# Fitting a nanobody to a Clostridium universal stress protein

The site on this target, a predicted universal stress protein from Clostridium, mixes exposed methionines, aliphatic side chains and aromatic rings with several lysines. A binder has to cover the greasy parts while leaving the charges either paired or in water. Here the binder is a 120-residue nanobody.

Target sequence: MTKRKILIPVDGTDRSMHSLDWIKKLFEKDEIQVTLMNVVEMFMAKDTMIKDKMYRAQQISHRVLDKAEKELDGYEVEKYLTFGYADDKILKKAEQDKFDMIVMTRSTKTALDRMIGSVTSKIIKNANTLVAIIPE

Starting nanobody: EVQLVESGGGLVQPGGSLTLSCAASGFTDEIVYMAWYRQAPGKKRELVAGVLNDGTTNYMDSVKGRFTISRDNAKNSVYLQMNSLRAEDTAVYYCAALTVGPDGRLKEYWGQGTLVTVSS

Structure prediction before any mutation:
């Protein structure tokens, strides 16, 4: 039986980590392979420190991914880091690697979400892949 | 084999223009940042301009308004349009690329450089 390919974006918040608890409830270890994805969102640097800032952000991303990986002990897990806009990169990764499902946490209804839109909203609007939204 | 190949350097008079090109080939990992650095004799290599894979650019202060970086993601190429060249722009210009591999680690790649000489 071929394992289902699940893409799980994580950002290190407790909210994004709650998706992992639901994955363990919904799927047995032999049913899925998981890609944990962290997108270091774009930042402007006007000086020669852009490279150093990218390396520092990479270190933080590895810690987030390692924490999330430990929550899925016993599952087949890949870790993936990239840079850019989260919605764009998640959509591209899901299509490019032919994931069966994207699993995301529902965005909180904060003023920031209303003002700029959430990554979750943009994924739901534009995904060609099954999207599961996990309650907080 | 991974390669960055620069072209377009040469001799130009002050106030003149040049376009540098850098073609990336053999990369299987995502190139998340491409940049031009330069090194004048006796000086440290310094960032001139860079562009992220989403099109966001950055420039050193002394080249803003004179230099423009652009990127063709389909060809993995980066270009530096240099206008209003000055003697202090004389340097070897290097193309650089940062990739993210499957292990999530950034890796740096450098070209061999192209000489730009601004001389009256």

All structures and effects on binding are computed, not measured. Numbering is sequential along each chain and follows no antibody scheme.

## 1. V to P at position 32

The mutation under test is V to P at position 32, in CDR1, and the result is a predicted tighter binder than the start. Valine touches the target's F83, while proline reaches M54 as well. Elsewhere, binder D29 gains salt bridges to target K89 and K92, and binder Y37 hydrogen bonds to target K51, although some other contacts lapse. Proline's restricted backbone may settle the loop favorably. This variant becomes the current lead.

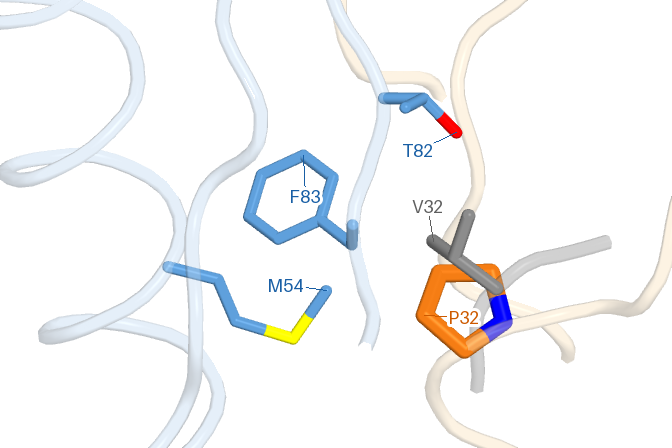
V to P at position 32, with the old side chain gray, the new one orange, and target M54, T82 and F83 blue. Here and below, any dashes link polar atoms that lie close in one sampled model; only those that persist from model to model count as bonds in the text.

## 2. D to S at position 29

With D to S at position 29, the modelled association seems to deteriorate. Aspartate pairs with target K89 and K92, whereas neutral serine finds no lasting partner. The lost charge pairing is the likely cost, and D29 stays.

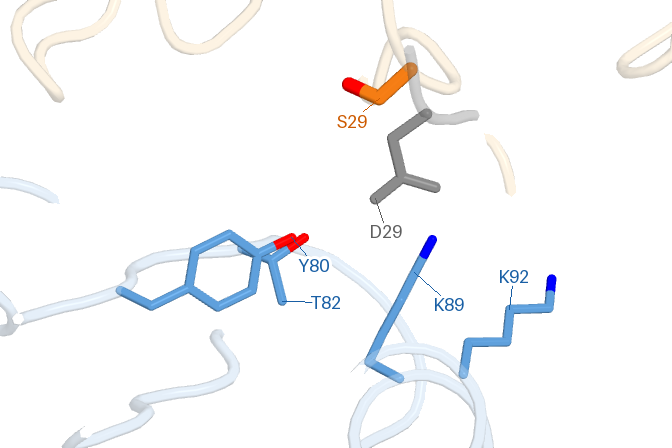
D to S at position 29, with target Y80, T82, K89 and K92.

## 3. L to F at position 98 and E to I at position 108

In predicted binding, L to F at position 98 plus E to I at position 108 makes the nanobody far inferior to the current lead. In CDR3, L98 lies against target K51, M54 and Y55, while binder E108 pairs with that lysine and hydrogen bonds to that tyrosine. The variant cannot be placed reliably, so crowding and lost charge are only possible explanations. Neither mutation is kept.

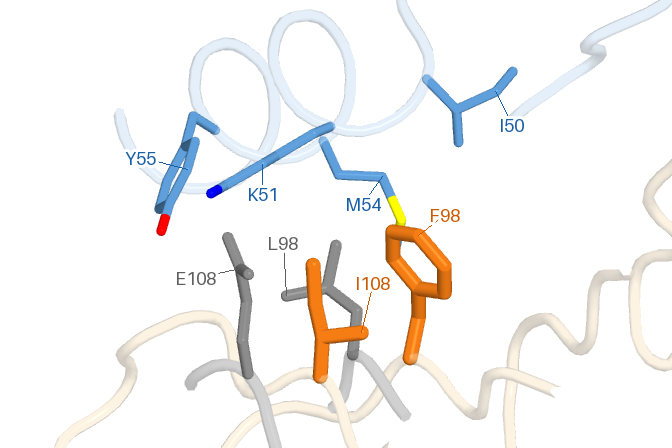
L to F at position 98 and E to I at position 108, with target I50, K51, M54 and Y55.

## 4. P to I at position 32 and T to S at position 56

If the binder takes on P to I at position 32 and T to S at position 56, its engagement is expected to be badly impaired. Isoleucine keeps target F83 but loses M54, and the CDR2 serine trades contact with target A45 for a brush with M44. The nanobody shifts toward M44, and its D29 and Y37 lose their lysine partners. Losing proline's rigidity could explain this, but the mutations are not separated. Both are dropped.

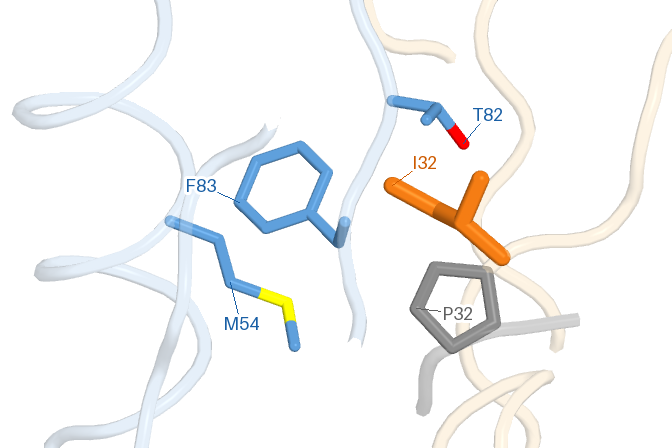
P to I at position 32, with target M54, T82 and F83.

## 5. V to L at position 100

This variant carries V to L at position 100, and its computed binding is weaker than the current lead's. The CDR3 valine rests on both L81 and F83 of a target strand, but leucine keeps only L81. The shorter side chain apparently fits better and is retained.

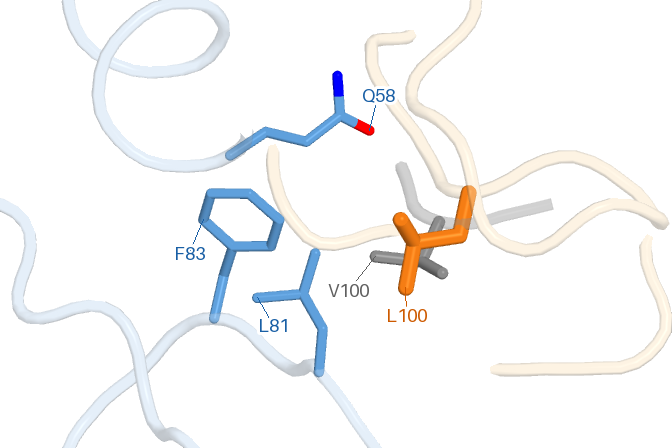
V to L at position 100, with target Q58, L81 and F83.

## 6. Y to L at position 33

After Y to L at position 33, the binder is predicted to hold on more loosely. Either CDR1 side chain contacts target I50 and M54, but with leucine, binder Y37 loses target K51 and binder T56 loses target A45. Tyrosine stays, its broad ring perhaps helping to seat the surrounding surface.

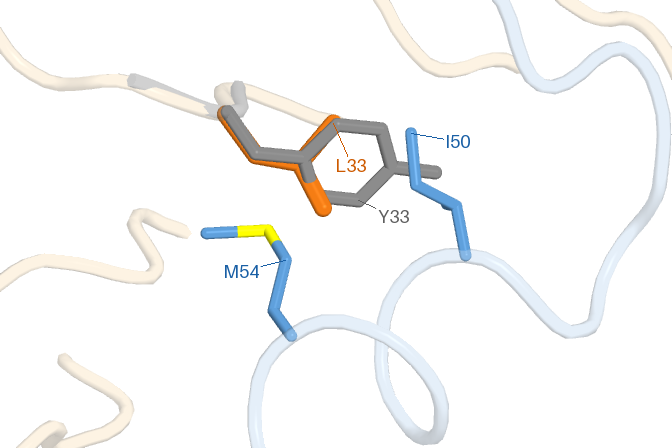
Y to L at position 33, with target I50 and M54.

## 7. L to Y at position 106

Here L to Y at position 106 is evaluated, giving a much looser binder in the prediction. The CDR3 leucine nestles among target M54, Y55, Q58 and F83, with a backbone hydrogen bond to Q58. Tyrosine loses that bond and touches only Y55 and Q58, suggesting that the ring fits poorly between helix and strand. Leucine remains.

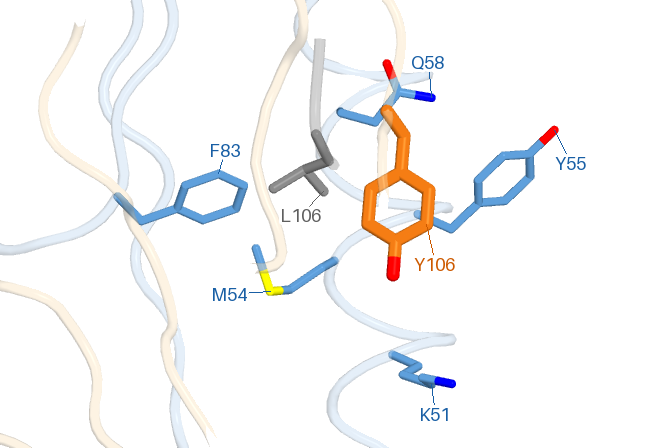
L to Y at position 106, with target K51, M54, Y55, Q58 and F83.

## 8. T to Q at position 57

With T to Q at position 57, the computed association seems to hold. Threonine only grazes target K46, and glutamine only grazes K46 and D47, so this CDR2 position looks peripheral. The current lead keeps threonine.

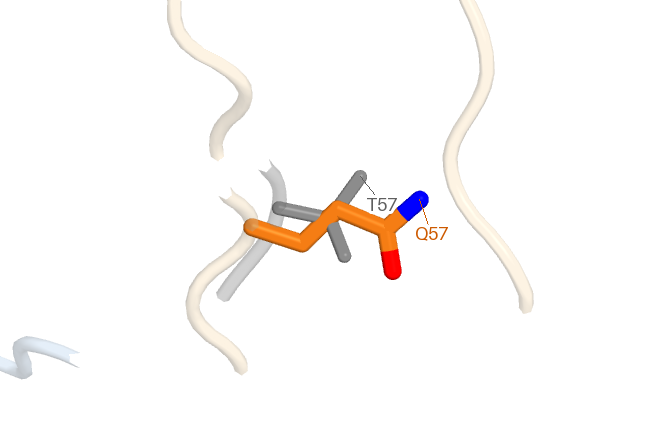
T to Q at position 57, with no target residue near enough to draw.

## 9. N to D at position 58 and G to L at position 104

For modelled binding, N to D at position 58 with G to L at position 104 makes the nanobody superior to the current lead. At binder position 58, the hydrogen bond moves from the backbone of target D47 to that of I50. At 104, glycine hardly meets the target, whereas leucine leans on its K79 and makes a backbone hydrogen bond to its H62.

Binder L52 also gains target M54, and binder N53 bonds to the backbone of target F83. These gains apparently outweigh the loss of the binder's D29 salt bridges and of its P32 contact with M54. Both mutations are carried forward, and neither can claim the credit alone.

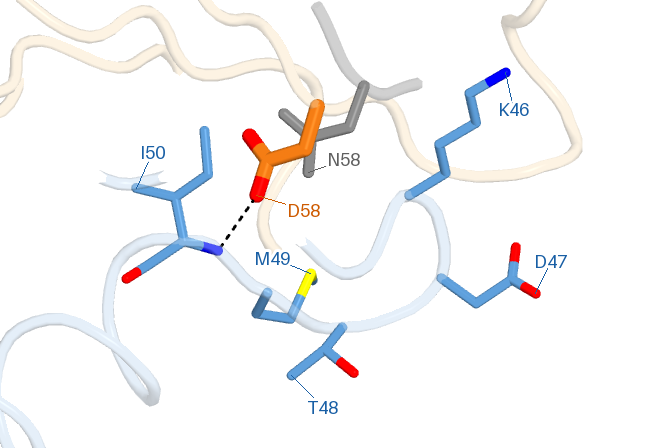
N to D at position 58, with target K46, D47, T48, M49 and I50.

## 10. P to M at position 32 and L to F at position 106

Given P to M at position 32 and L to F at position 106, engagement is predicted to be severely impaired. Methionine adds target M54 and T82 to proline's contact with F83. Phenylalanine keeps leucine's neighbors but loses the backbone bond to target Q58. Binder L98 and V100 also lose target K51 and F83, respectively, so the added bulk may displace CDR3. Both mutations are discarded.

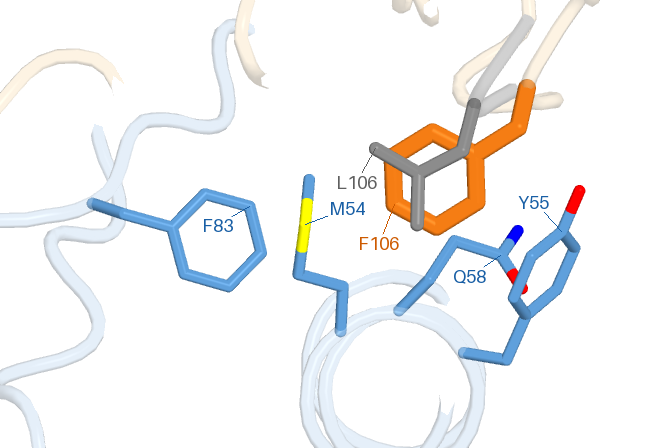
L to F at position 106, with target M54, Y55, Q58 and F83.

## 11. Y to T at position 33

The variant assessed is Y to T at position 33, and its predicted binding is far weaker than the current lead's. No dependable binding geometry emerges. Threonine is probably too small and polar to cover target I50 and M54 as tyrosine does, consistent with leucine's milder penalty. Tyrosine is kept.

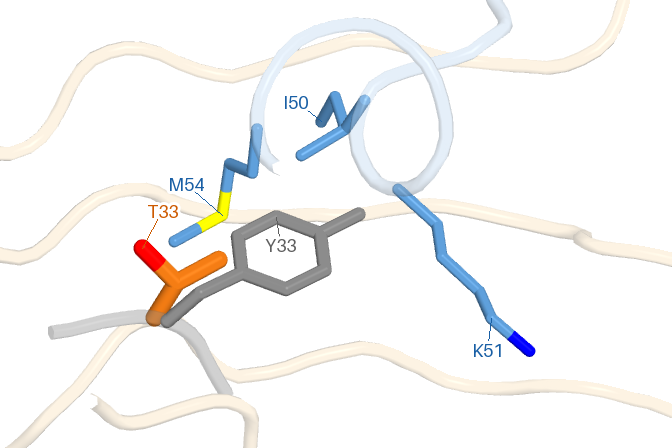
Y to T at position 33, with target I50, K51 and M54.

## 12. Y to F at position 33 and L to D at position 106

After Y to F at position 33 and L to D at position 106, the binder is expected to grip far more loosely, and its placement is uncertain. Phenylalanine preserves a ring for target I50 and M54, while aspartate puts charge where leucine meets target M54 and F83. That makes aspartate the likelier culprit, though this is unproven. Neither is adopted.

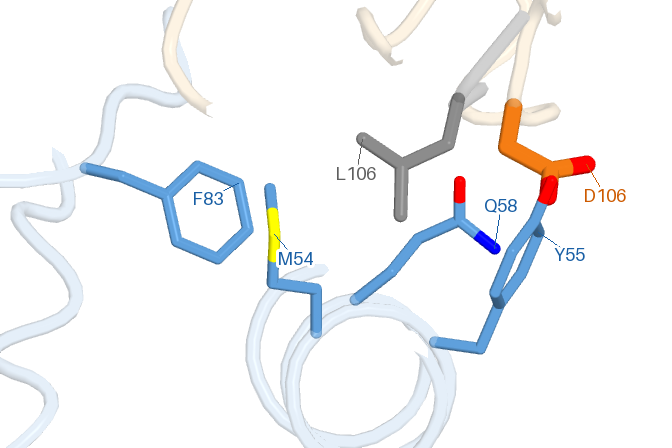
L to D at position 106, laid onto the earlier design's pose, with target M54, Y55, Q58 and F83.

## 13. Y to I at position 33 and L to K at position 98

In computed binding, Y to I at position 33 with L to K at position 98 leaves the nanobody far inferior, with no trustworthy contacts to read. Isoleucine removes the ring over target I50 and M54, and lysine would bring positive charge beside target K51. Either could hurt, and the current lead stands.

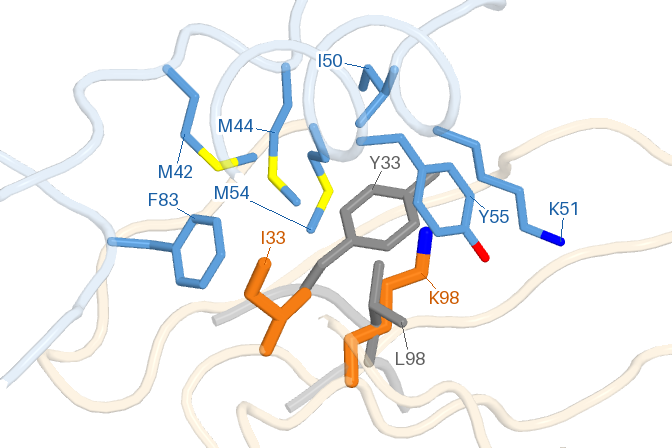
Y to I at position 33 and L to K at position 98, with target residues including I50, K51, M54 and Y55.

## 14. D to S at position 58

If the binder takes on D to S at position 58, its modelled engagement is preserved. Serine loses the bond to the backbone of target I50 and only skims D47 and I50, while binder L104 picks up target Y80. Aspartate stays but looks dispensable, which hints that position 104 matters more in trial 9.

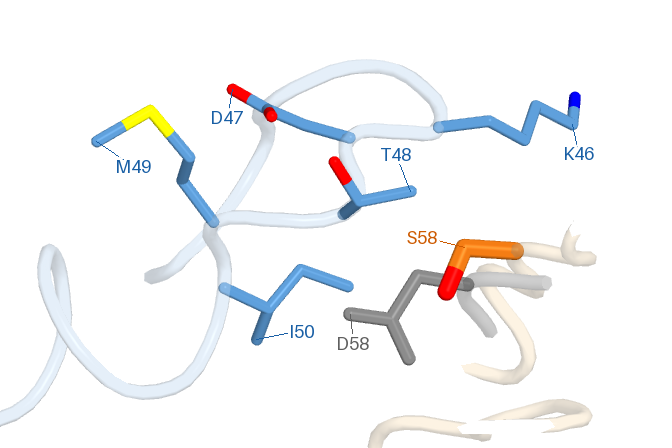
D to S at position 58, with target K46, D47, T48, M49 and I50.

## 15. Y to E at position 33 and E to L at position 108

This variant combines Y to E at position 33 with E to L at position 108, and its expected binding is far weaker. The complex is too uncertain to interpret. Glutamate would face the target's nonpolar I50 and M54, and leucine cannot supply the polar bonds to target K51 and Y55. Both are plausible liabilities, and both are dropped.

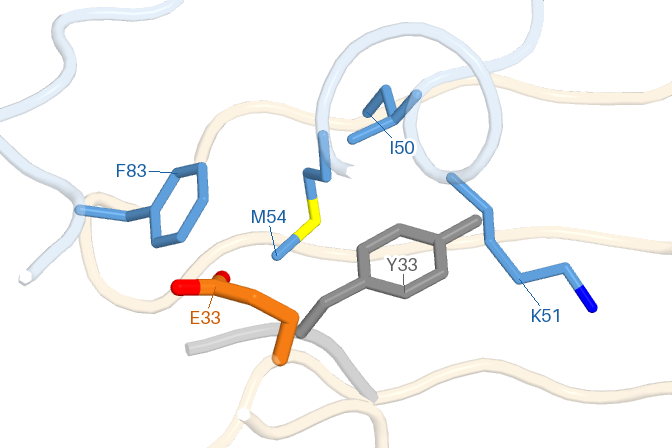
Y to E at position 33, laid onto the earlier design's pose, with target I50, K51, M54 and F83.

## 16. V to L at position 100 and L to S at position 104

After V to L at position 100 and L to S at position 104, the predicted hold is looser than the current lead's. Leucine keeps target L81 and F83 this time, but serine gives up target K79 and the bond to H62. Binder E108 also loses its bond to target Y55. Since leucine at 100 is unfavorable alone in trial 5, serine's share is unclear. Neither is kept.

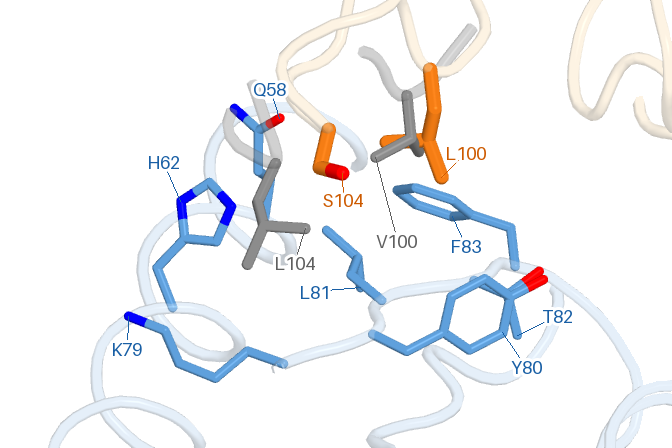
V to L at position 100 and L to S at position 104, with target residues including H62, K79, L81 and F83.

## What the predictions favor

The best design comes from trial 9 and carries V to P at position 32, N to D at position 58 and G to L at position 104. It is predicted to bind far better than the start, with moderate confidence in the interface.

Final nanobody: EVQLVESGGGLVQPGGSLTLSCAASGFTDEIPYMAWYRQAPGKKRELVAGVLNDGTTDYMDSVKGRFTISRDNAKNSVYLQMNSLRAEDTAVYYCAALTVGPDLRLKEYWGQGTLVTVSS

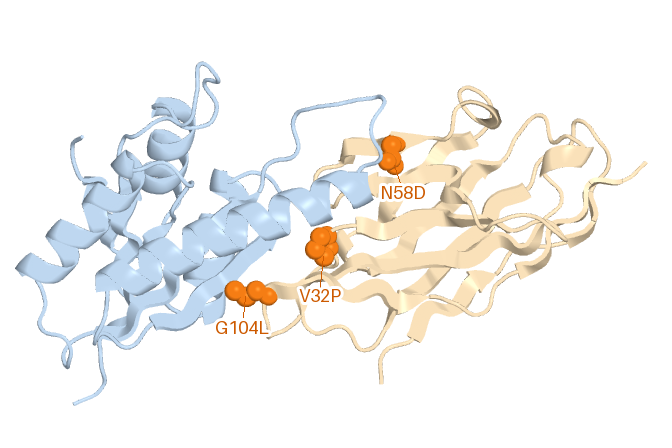
The final complex, with the target pale blue, the binder pale orange and side chains that differ from the start as orange spheres.

The predictions favor a closely fitted nonpolar cover for target I50, M54, Y55, L81 and F83. On the binder, that means proline at 32, tyrosine at 33, leucines at 98 and 106, and compact valine at 100. They also favor polar partners for target K51, supplied by binder Y37 and E108. At the rim, binder L104 appears useful, positions 57 and 58 tolerate the polar swaps tried, and aspartate beats serine at 29, although its salt bridges are absent from the final model.

The changes to avoid are smaller, nonaromatic residues at 33, a longer side chain at 100 and an aromatic ring at 106. Paired mutations also argue, less directly, against putting charge on the nonpolar patch or replacing the acid at 108 with a hydrophobic residue.